The starting design was an antibody Fv set against the delta subunit of DNA polymerase III from Rhodobacterales, possibly just one domain of it. Nobody measured binding here; every structure and outcome came from a prediction model.

Target: MKDILNQLQDLRRPRLLIRAARHGVDNYRRERDLPRHIKSGALPRSGASLFKLMEIEAMENARRLGGEAEYNLVAHVDVLIAILGEARILRASRHEAGQIT

Starting design: VH: QVQLVQSGAEVKKPGASVKLSCKASGFNFIKSDISWVRQAPGQGLEWMGEIDVEFGITNYAQKFQGRVTITADTSTSTAYMELSSLRSEDTAVYYCARDAPPAPTPSGGSDEDGFASWGQGTLVTVSS VL: DIQMTQSPSSLSASVGDKVTITCHASQGINKNLAWYQQKPGKAPKPLIYAASNLQSGVPSRFSGGGSGADYTLTISSLQPEDFATYYCQQLYSTPLTFGQGTKVEIK

The predicted pose of the binder on its target:
Amino acid sequence: MKDILNQLQDLRRPRLLIRAARHGVDNYRRERDLPRHIKSGALPRSGASLFKLMEIEAMENARRLGGEAEYNLVAHVDVLIAILGEARILRASRHEAGQIT
Amino acid sequence: QVQLVQSGAEVKKPGASVKLSCKASGFNFIKSDISWVRQAPGQGLEWMGEIDVEFGITNYAQKFQGRVTITADTSTSTAYMELSSLRSEDTAVYYCARDAPPAPTPSGGSDEDGFASWGQGTLVTVSS
Amino acid sequence: DIQMTQSPSSLSASVGDKVTITCHASQGINKNLAWYQQKPGKAPKPLIYAASNLQSGVPSRFSGGGSGADYTLTISSLQPEDFATYYCQQLYSTPLTFGQGTKVEIK
Repeated sequence: MKDILNQLQDLRRPRLLIRAARHGVDNYRRERDLPRHIKSGALPRSGASLFKLMEIEAMENARRLGGEAEYNLVAHVDVLIAILGEARILRASRHEAGQIT
Repeated sequence: QVQLVQSGAEVKKPGASVKLSCKASGFNFIKSDISWVRQAPGQGLEWMGEIDVEFGITNYAQKFQGRVTITADTSTSTAYMELSSLRSEDTAVYYCARDAPPAPTPSGGSDEDGFASWGQGTLVTVSS
Repeated sequence: DIQMTQSPSSLSASVGDKVTITCHASQGINKNLAWYQQKPGKAPKPLIYAASNLQSGVPSRFSGGGSGADYTLTISSLQPEDFATYYCQQLYSTPLTFGQGTKVEIK
């Protein structure tokens, strides 16, 4: 069973979306940016936030593939930025989720 | 100085696998994308795939999907490409190249689109 | 997949001539185009990125232009060391396809 960082390595998205997210990730600040995606009183640790963010991103990606009117390119890039930002934090933690391989 | 130094030439039989290495220096390897490109004798350049080194996200050309695996080891600043189920038409020079996304080096190196740095190439010969 | 078509496939020219190589993409690529020079037995050498920007150390006789689906590489005054094969590449979407190459021969 793959841990969350290994699941990220299997992500398959258009190059333009990934490059846009990479461009934005250096300005990611979890206290400012994560609350737009995760509505909780306290911010989760990066392992837990990644799980939720990838769920949100998967729903937006399904809207893109389905051609749905609800699809929002800016919101899709924004959640991808948060995913990459939290992944960077989790990798630096080495002990964040206890599931890092 | 930016360098990509590739492993040495290989001779393989059909059906075998080959794993090539590409050691990077002089730039921020973790913030980079690495691509693999091949060139059969007398032919043009053919892109095989890429890896986003920091996040491990890969993209492969459909032609190689299922046979190619691109990986990176950040602790040694080395990218790898493994090609399985080799055939005679896989005889080629294999290059690694740095796709320079916005990840500047400490020396103030360029944040350029395109493959700004190439390895010297590795000849893989597949013969019976 | 975006197909890249170079024209001409080969050419012969004299030292001092102006040489123009074209590259046509099967769809618009928004200037995500690079040019490379390759000499026999050597790795490709980057020349141009983002359609028109000269790579560091490339002589000013090389220039790039174009937009949308149609791009050009120009050598304003061909030198003996410019004998090579030239490739364009789109970097707009994967697979990051190359043109078939243009061989430039000096008369």

Binder residues are marked VH or VL and numbered sequentially along each chain; unmarked ones belong to the target.

The Fv sat on a largely helical, arginine-rich face. VH Asp33, Glu50, Asp52, Glu54 and Asp99 formed salt bridges among Arg15, Arg19, Arg22 and Arg88. VH Phe55 lay against Arg22, Leu84 and Ala87, while VL Thr94 and Leu96 rested on Arg15.

Each step edited the best design so far, the parent, and was compared with it.

## Step 1: Around Arg15

We began with aspartate in place of VH Asn59, isoleucine for VH Asp99, glycine for VL Leu91 and proline for VL Leu96. VH Asn59 had grazed Arg13, and VH Asp99 had paired with Arg15 and Arg19. VL Leu91 had brushed Arg15, and VL Leu96 had rested on it.

What these edits did, basically, was leave predicted binding about as it was, so the parent stayed. VH Asp59 settled against Arg13, Pro14 and Arg15, hydrogen-bonding to the Arg15 backbone, while VH Ile99 gave up the salt bridges. Gains and losses may have cancelled.

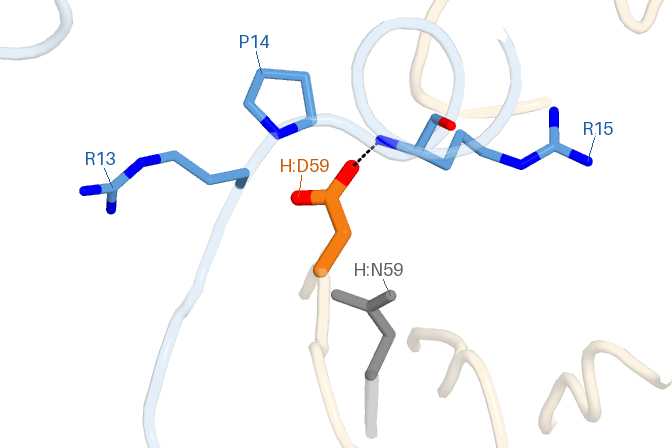
Aspartate in place of VH Asn59 near Arg13, Pro14 and Arg15, with the old side chain gray, the new one orange and target residues blue. Throughout, dashed lines are the polar contacts of just the one model drawn; only those that persist from model to model count as bonds in the text.

## Step 2: VH 55

Next came tryptophan in place of VH Phe55, the ring against Arg22, Leu84 and Ala87. This edit disfavored binding in the prediction and was dropped. No reliable pose emerged; perhaps the double ring was too bulky.

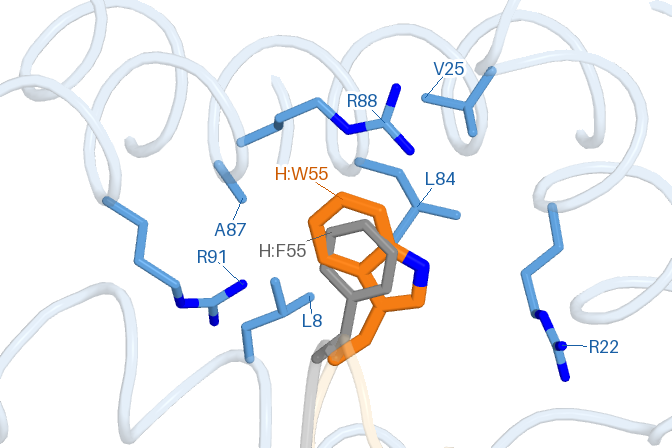
Tryptophan in place of VH Phe55, with Arg22, Leu84 and Ala87.

## Step 3: Around Arg22

Here glutamate replaced VH Lys31, tryptophan VH Asp52, isoleucine VH Val53 and tyrosine VL Leu91. VH Lys31 had bonded to Arg22 and Asp26, and VH Asp52 had paired with Arg22. VH Val53 had no steady contact, and VL Leu91 only brushed Arg15.

The modelled interface was plausibly less stable, and the parent stood. The pose was uncertain, so crowding near Arg22 is only a guess.

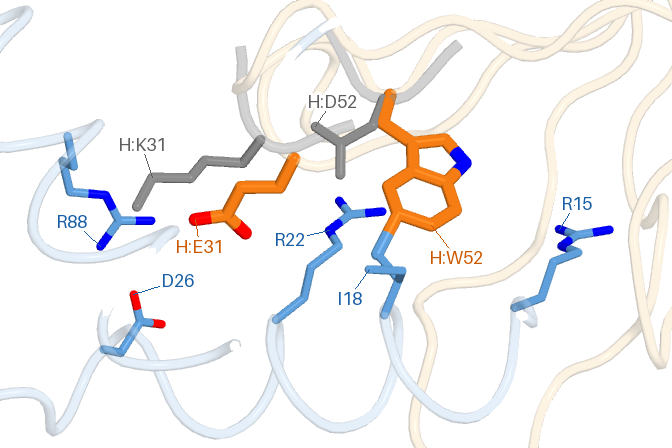
Tryptophan for VH Asp52 and glutamate for VH Lys31, with Arg22, Asp26 and Arg88.

## Step 4: VH 54

Aspartate went in place of VH Glu54, which had bridged Arg22 and Arg88 and hydrogen-bonded through its backbone to Arg91. What this did was reduce predicted binding, so glutamate stayed. The model found no convincing placement. With the charge unchanged, the shorter reach was the likely problem.

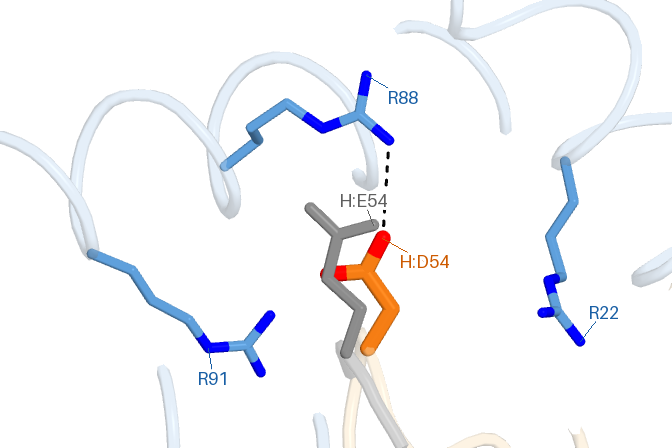
Aspartate in place of VH Glu54, with Arg22, Arg88 and Arg91.

## Step 5: Both chains

This step put glutamine in place of VH Lys31, tryptophan for VH Phe55, glycine for VL Ser93 and alanine for VL Leu96. The lysine and phenylalanine had both met Arg22, the leucine had met Arg15, and the serine had no steady partner.

The set was predicted to disfavor binding and was discarded. The pose was unresolved, as with the tryptophan alone.

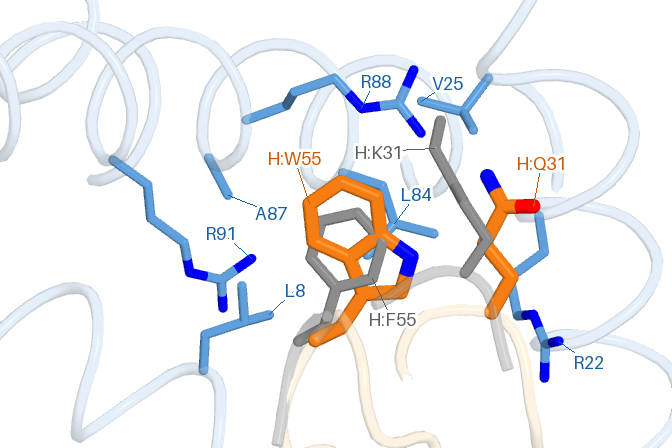
Tryptophan for VH Phe55 and glutamine for VH Lys31, with Arg22, Leu84 and Arg88.

## Step 6: CDR-H2 and VL 96

Now asparagine replaced VH Asp52, leucine VH Phe55, phenylalanine VH Gly56 and lysine VL Leu96. The first two had leaned on Arg22, the glycine had skimmed Gln9, and VL Leu96 had touched Arg15.

The computed interface was plausibly far less stable, and nothing was kept. Without a dependable pose I cannot assign blame, though lysine beside Arg15 could invite repulsion.

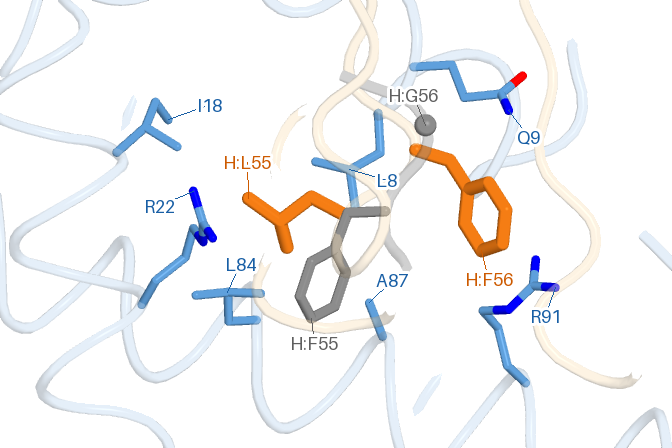
Leucine for VH Phe55 and phenylalanine for VH Gly56, with Gln9, Arg22 and Leu84.

## Step 7: VH 55 again

Then came valine in place of VH Phe55, the contact to Arg22, Leu84 and Ala87. Basically, this cut predicted binding sharply, and the parent remained. No clear pose formed. Taken with tryptophan, this suggested a site sized for a single aromatic ring.

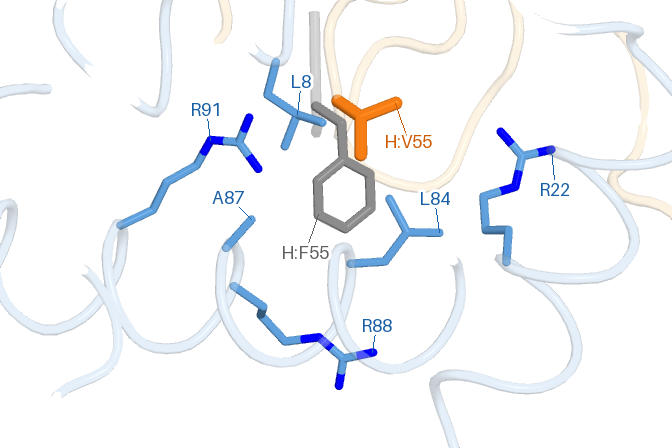
Valine in place of VH Phe55, with Arg22, Leu84 and Ala87.

## Step 8: VH glutamates and two other positions

Valine replaced VH Glu50, lysine VH Glu54, asparagine VH Gly56 and proline VL Leu96. VH Glu50 and VL Leu96 had engaged Arg15, VH Glu54 had bridged Arg22 and Arg88, and VH Gly56 had skimmed Gln9.

These edits strongly disfavored modelled binding and were dropped. The Fv could not be placed reliably. Removing acids and adding a positive charge probably suited this basic face poorly.

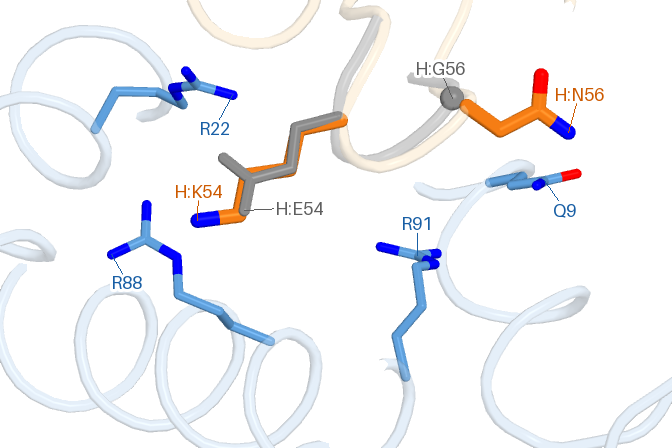
Lysine for VH Glu54 and asparagine for VH Gly56, laid onto the parent's pose, with Gln9, Arg22 and Arg88.

## Step 9: VL 96

Tyrosine went in place of VL Leu96, which had rested on Arg15. The predicted interface was plausibly much less stable, so leucine stayed. The pose was in doubt. Since compact proline had been tolerated in step 1, the ring may have lacked room.

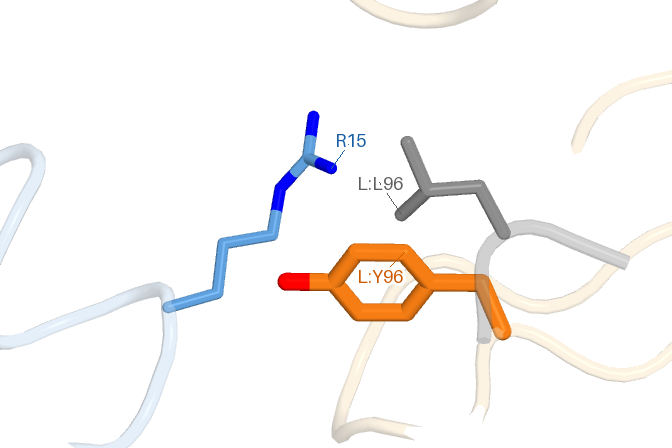
Tyrosine in place of VL Leu96, with Arg15.

## Step 10: VH 52

Next was isoleucine in place of VH Asp52, which had both pressed against Arg22 and formed a salt bridge with it. What this edit did was boost predicted binding greatly, giving a new parent.

VH Ile52 still lay against Arg22, without the salt bridge. An arginine has a hydrocarbon stem as well as a charged tip. A modestly sized nonpolar group may have suited that stem while avoiding the cost of burying an acid.

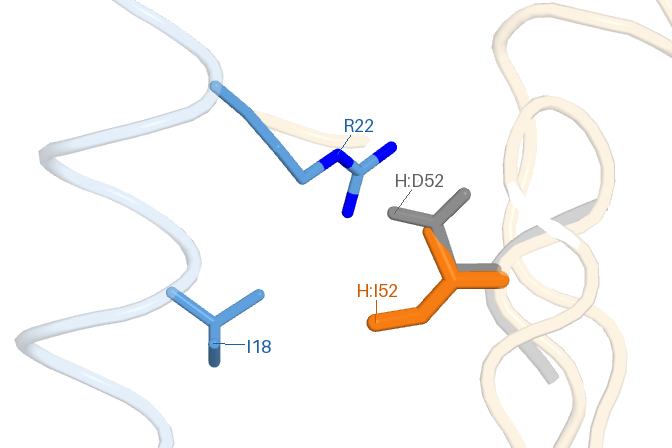
Isoleucine in place of VH Asp52, with Ile18 and Arg22.

## Step 11: Three loops

Here tyrosine replaced VH Phe55, proline VH Ala100, arginine VH Ser107 and isoleucine VL Thr94. In this parent, VH Phe55 touched Leu84 and the others had no steady contact.

The set favored binding in the model, and all four edits were carried forward. VH Tyr55 met Leu84 and Ala87, and VL Ile94 rested on Arg15. VH Pro100 and Arg107 held no lasting contact, but nearby VH Pro102 reached Arg22 and the VH Ala103 backbone hydrogen-bonded to His23. Better packing or a stiffer CDR-H3 might explain the gain; no edit was isolated.

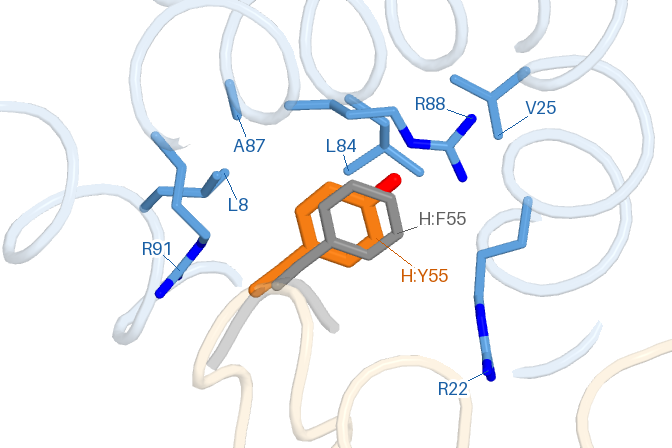
Tyrosine in place of VH Phe55, with Leu8, Leu84 and Ala87.

## Step 12: VH 57

Valine went in place of VH Ile57, which had lightly touched Leu8, Gln9, Leu11 and Arg12. The modelled interface was plausibly far less stable, and isoleucine was retained. No trustworthy pose remained. Even those light contacts may have depended on isoleucine's extra carbon.

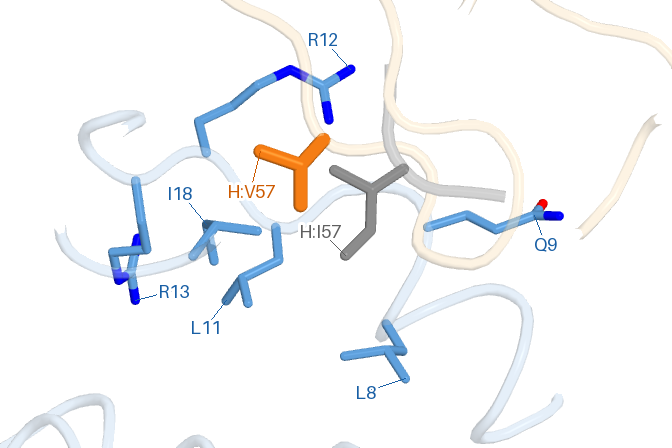
Valine in place of VH Ile57, with Leu8, Gln9, Leu11 and Arg12.

## Step 13: VL 92

Then came histidine in place of VL Tyr92, which had only grazed Arg15. Basically, this raised predicted binding, and the design became the parent. The histidine also just grazed Arg15, so the contacts did not explain the gain.

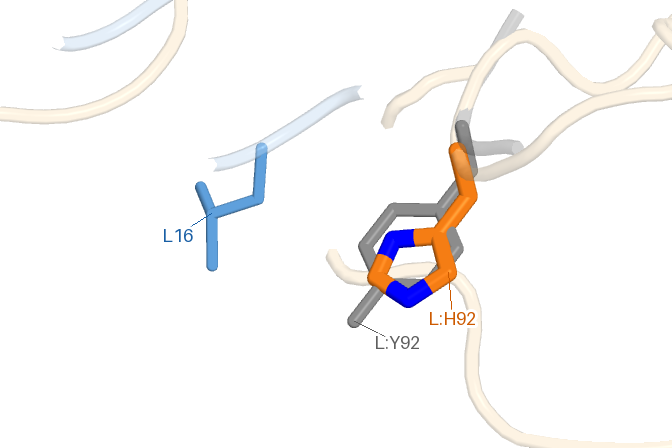
Histidine in place of VL Tyr92, with Leu16.

## Step 14: VH 55 to 57 and VH 99

Phenylalanine replaced VH Tyr55, tyrosine VH Gly56, alanine VH Ile57 and tyrosine VH Asp99. VH Tyr55 had covered Leu8, Leu84 and Ala87, VH Gly56 had skimmed Gln9, VH Ile57 had pressed on Leu8, and VH Asp99 had paired with Arg15.

The combination heavily disfavored computed binding and was discarded. The pose was unsettled. Shortening VH Ile57 was one suspect, given the valine result.

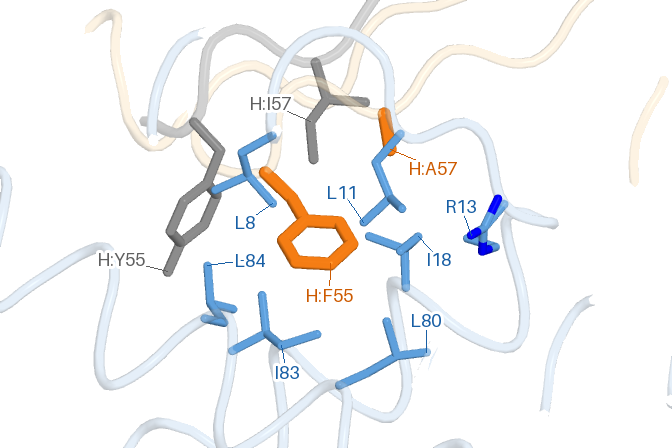
Phenylalanine for VH Tyr55 and alanine for VH Ile57, with Leu8, Leu11 and Leu84.

## Step 15: VH 113

Asparagine went in place of VH Asp113, which in this parent bridged Arg15 and Arg19. The predicted interface was plausibly much less stable, so aspartate stayed.

The asparagine held no steady contact, and VH Pro102 came off Arg22. Since the two side chains are nearly the same shape, charge was probably what anchored this loop.

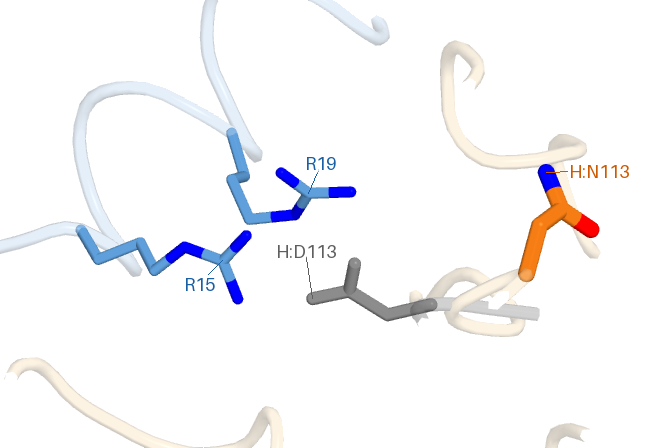
Asparagine in place of VH Asp113, with Arg15 and Arg19.

## Step 16: Four familiar positions

Aspartate replaced VH Ile52, phenylalanine VH Tyr55, proline VH Arg107 and threonine VL Ile94. The isoleucines had rested on Arg22 and Arg15 respectively, and the tyrosine on Leu8, Leu84 and Ala87. The arginine had no steady partner.

What these edits did was lower predicted binding greatly, and the parent stood. VH Asp52 regained its salt bridge to Arg22, and VH Pro107 touched Ala20. But VH Phe55 traded Leu8 for Arg22, and VH Thr58 lost its backbone hydrogen bond to Arg12. The result fitted step 10, though any of the edits could have contributed.

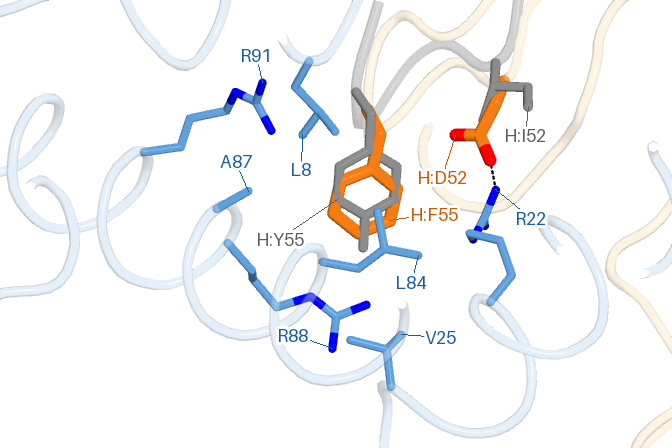
Phenylalanine for VH Tyr55 and aspartate for VH Ile52, with Leu8, Arg22 and Leu84.

## What the target wants

The best design came from step 13, carrying VH Ile52, Tyr55, Pro100 and Arg107, with VL His92 and Ile94. It had a confident pose and far better predicted binding than the start.

Final design: VH: QVQLVQSGAEVKKPGASVKLSCKASGFNFIKSDISWVRQAPGQGLEWMGEIIVEYGITNYAQKFQGRVTITADTSTSTAYMELSSLRSEDTAVYYCARDPPPAPTPRGGSDEDGFASWGQGTLVTVSS VL: DIQMTQSPSSLSASVGDKVTITCHASQGINKNLAWYQQKPGKAPKPLIYAASNLQSGVPSRFSGGGSGADYTLTISSLQPEDFATYYCQQLHSIPLTFGQGTKVEIK

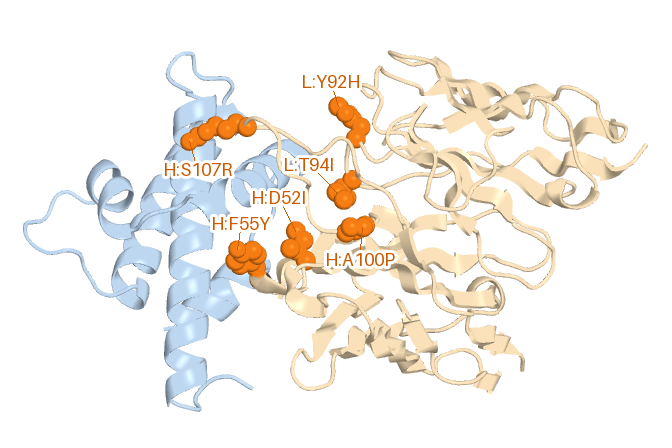
The final complex, with the target pale blue, the binder pale orange and side chains that differ from the start as orange spheres.

The predictions favor acids that reach the arginine tips: VH Asp113 for Arg15 and Arg19, and full-length VH Glu54 for Arg88. VH Asp33 and Asp99 also paired with Arg22 and Arg15 in the final model, and VH Thr58 hydrogen-bonded to Arg12.

They also favor well-fitted nonpolar contacts: VH Ile52 against Arg22, VH Ile57 against Leu8, and a single aromatic ring at VH 55 over Leu8, Leu84 and Ala87. At Arg15 they favor compact packing, supplied here by VL Leu96 and Ile94.

They argue against neutralizing VH Asp113, shortening VH Glu54 or Ile57, putting tryptophan or valine at VH 55, and putting tyrosine at VL 96. And not every arginine contact calls for an acid: at VH 52, the predictions preferred isoleucine to a salt bridge.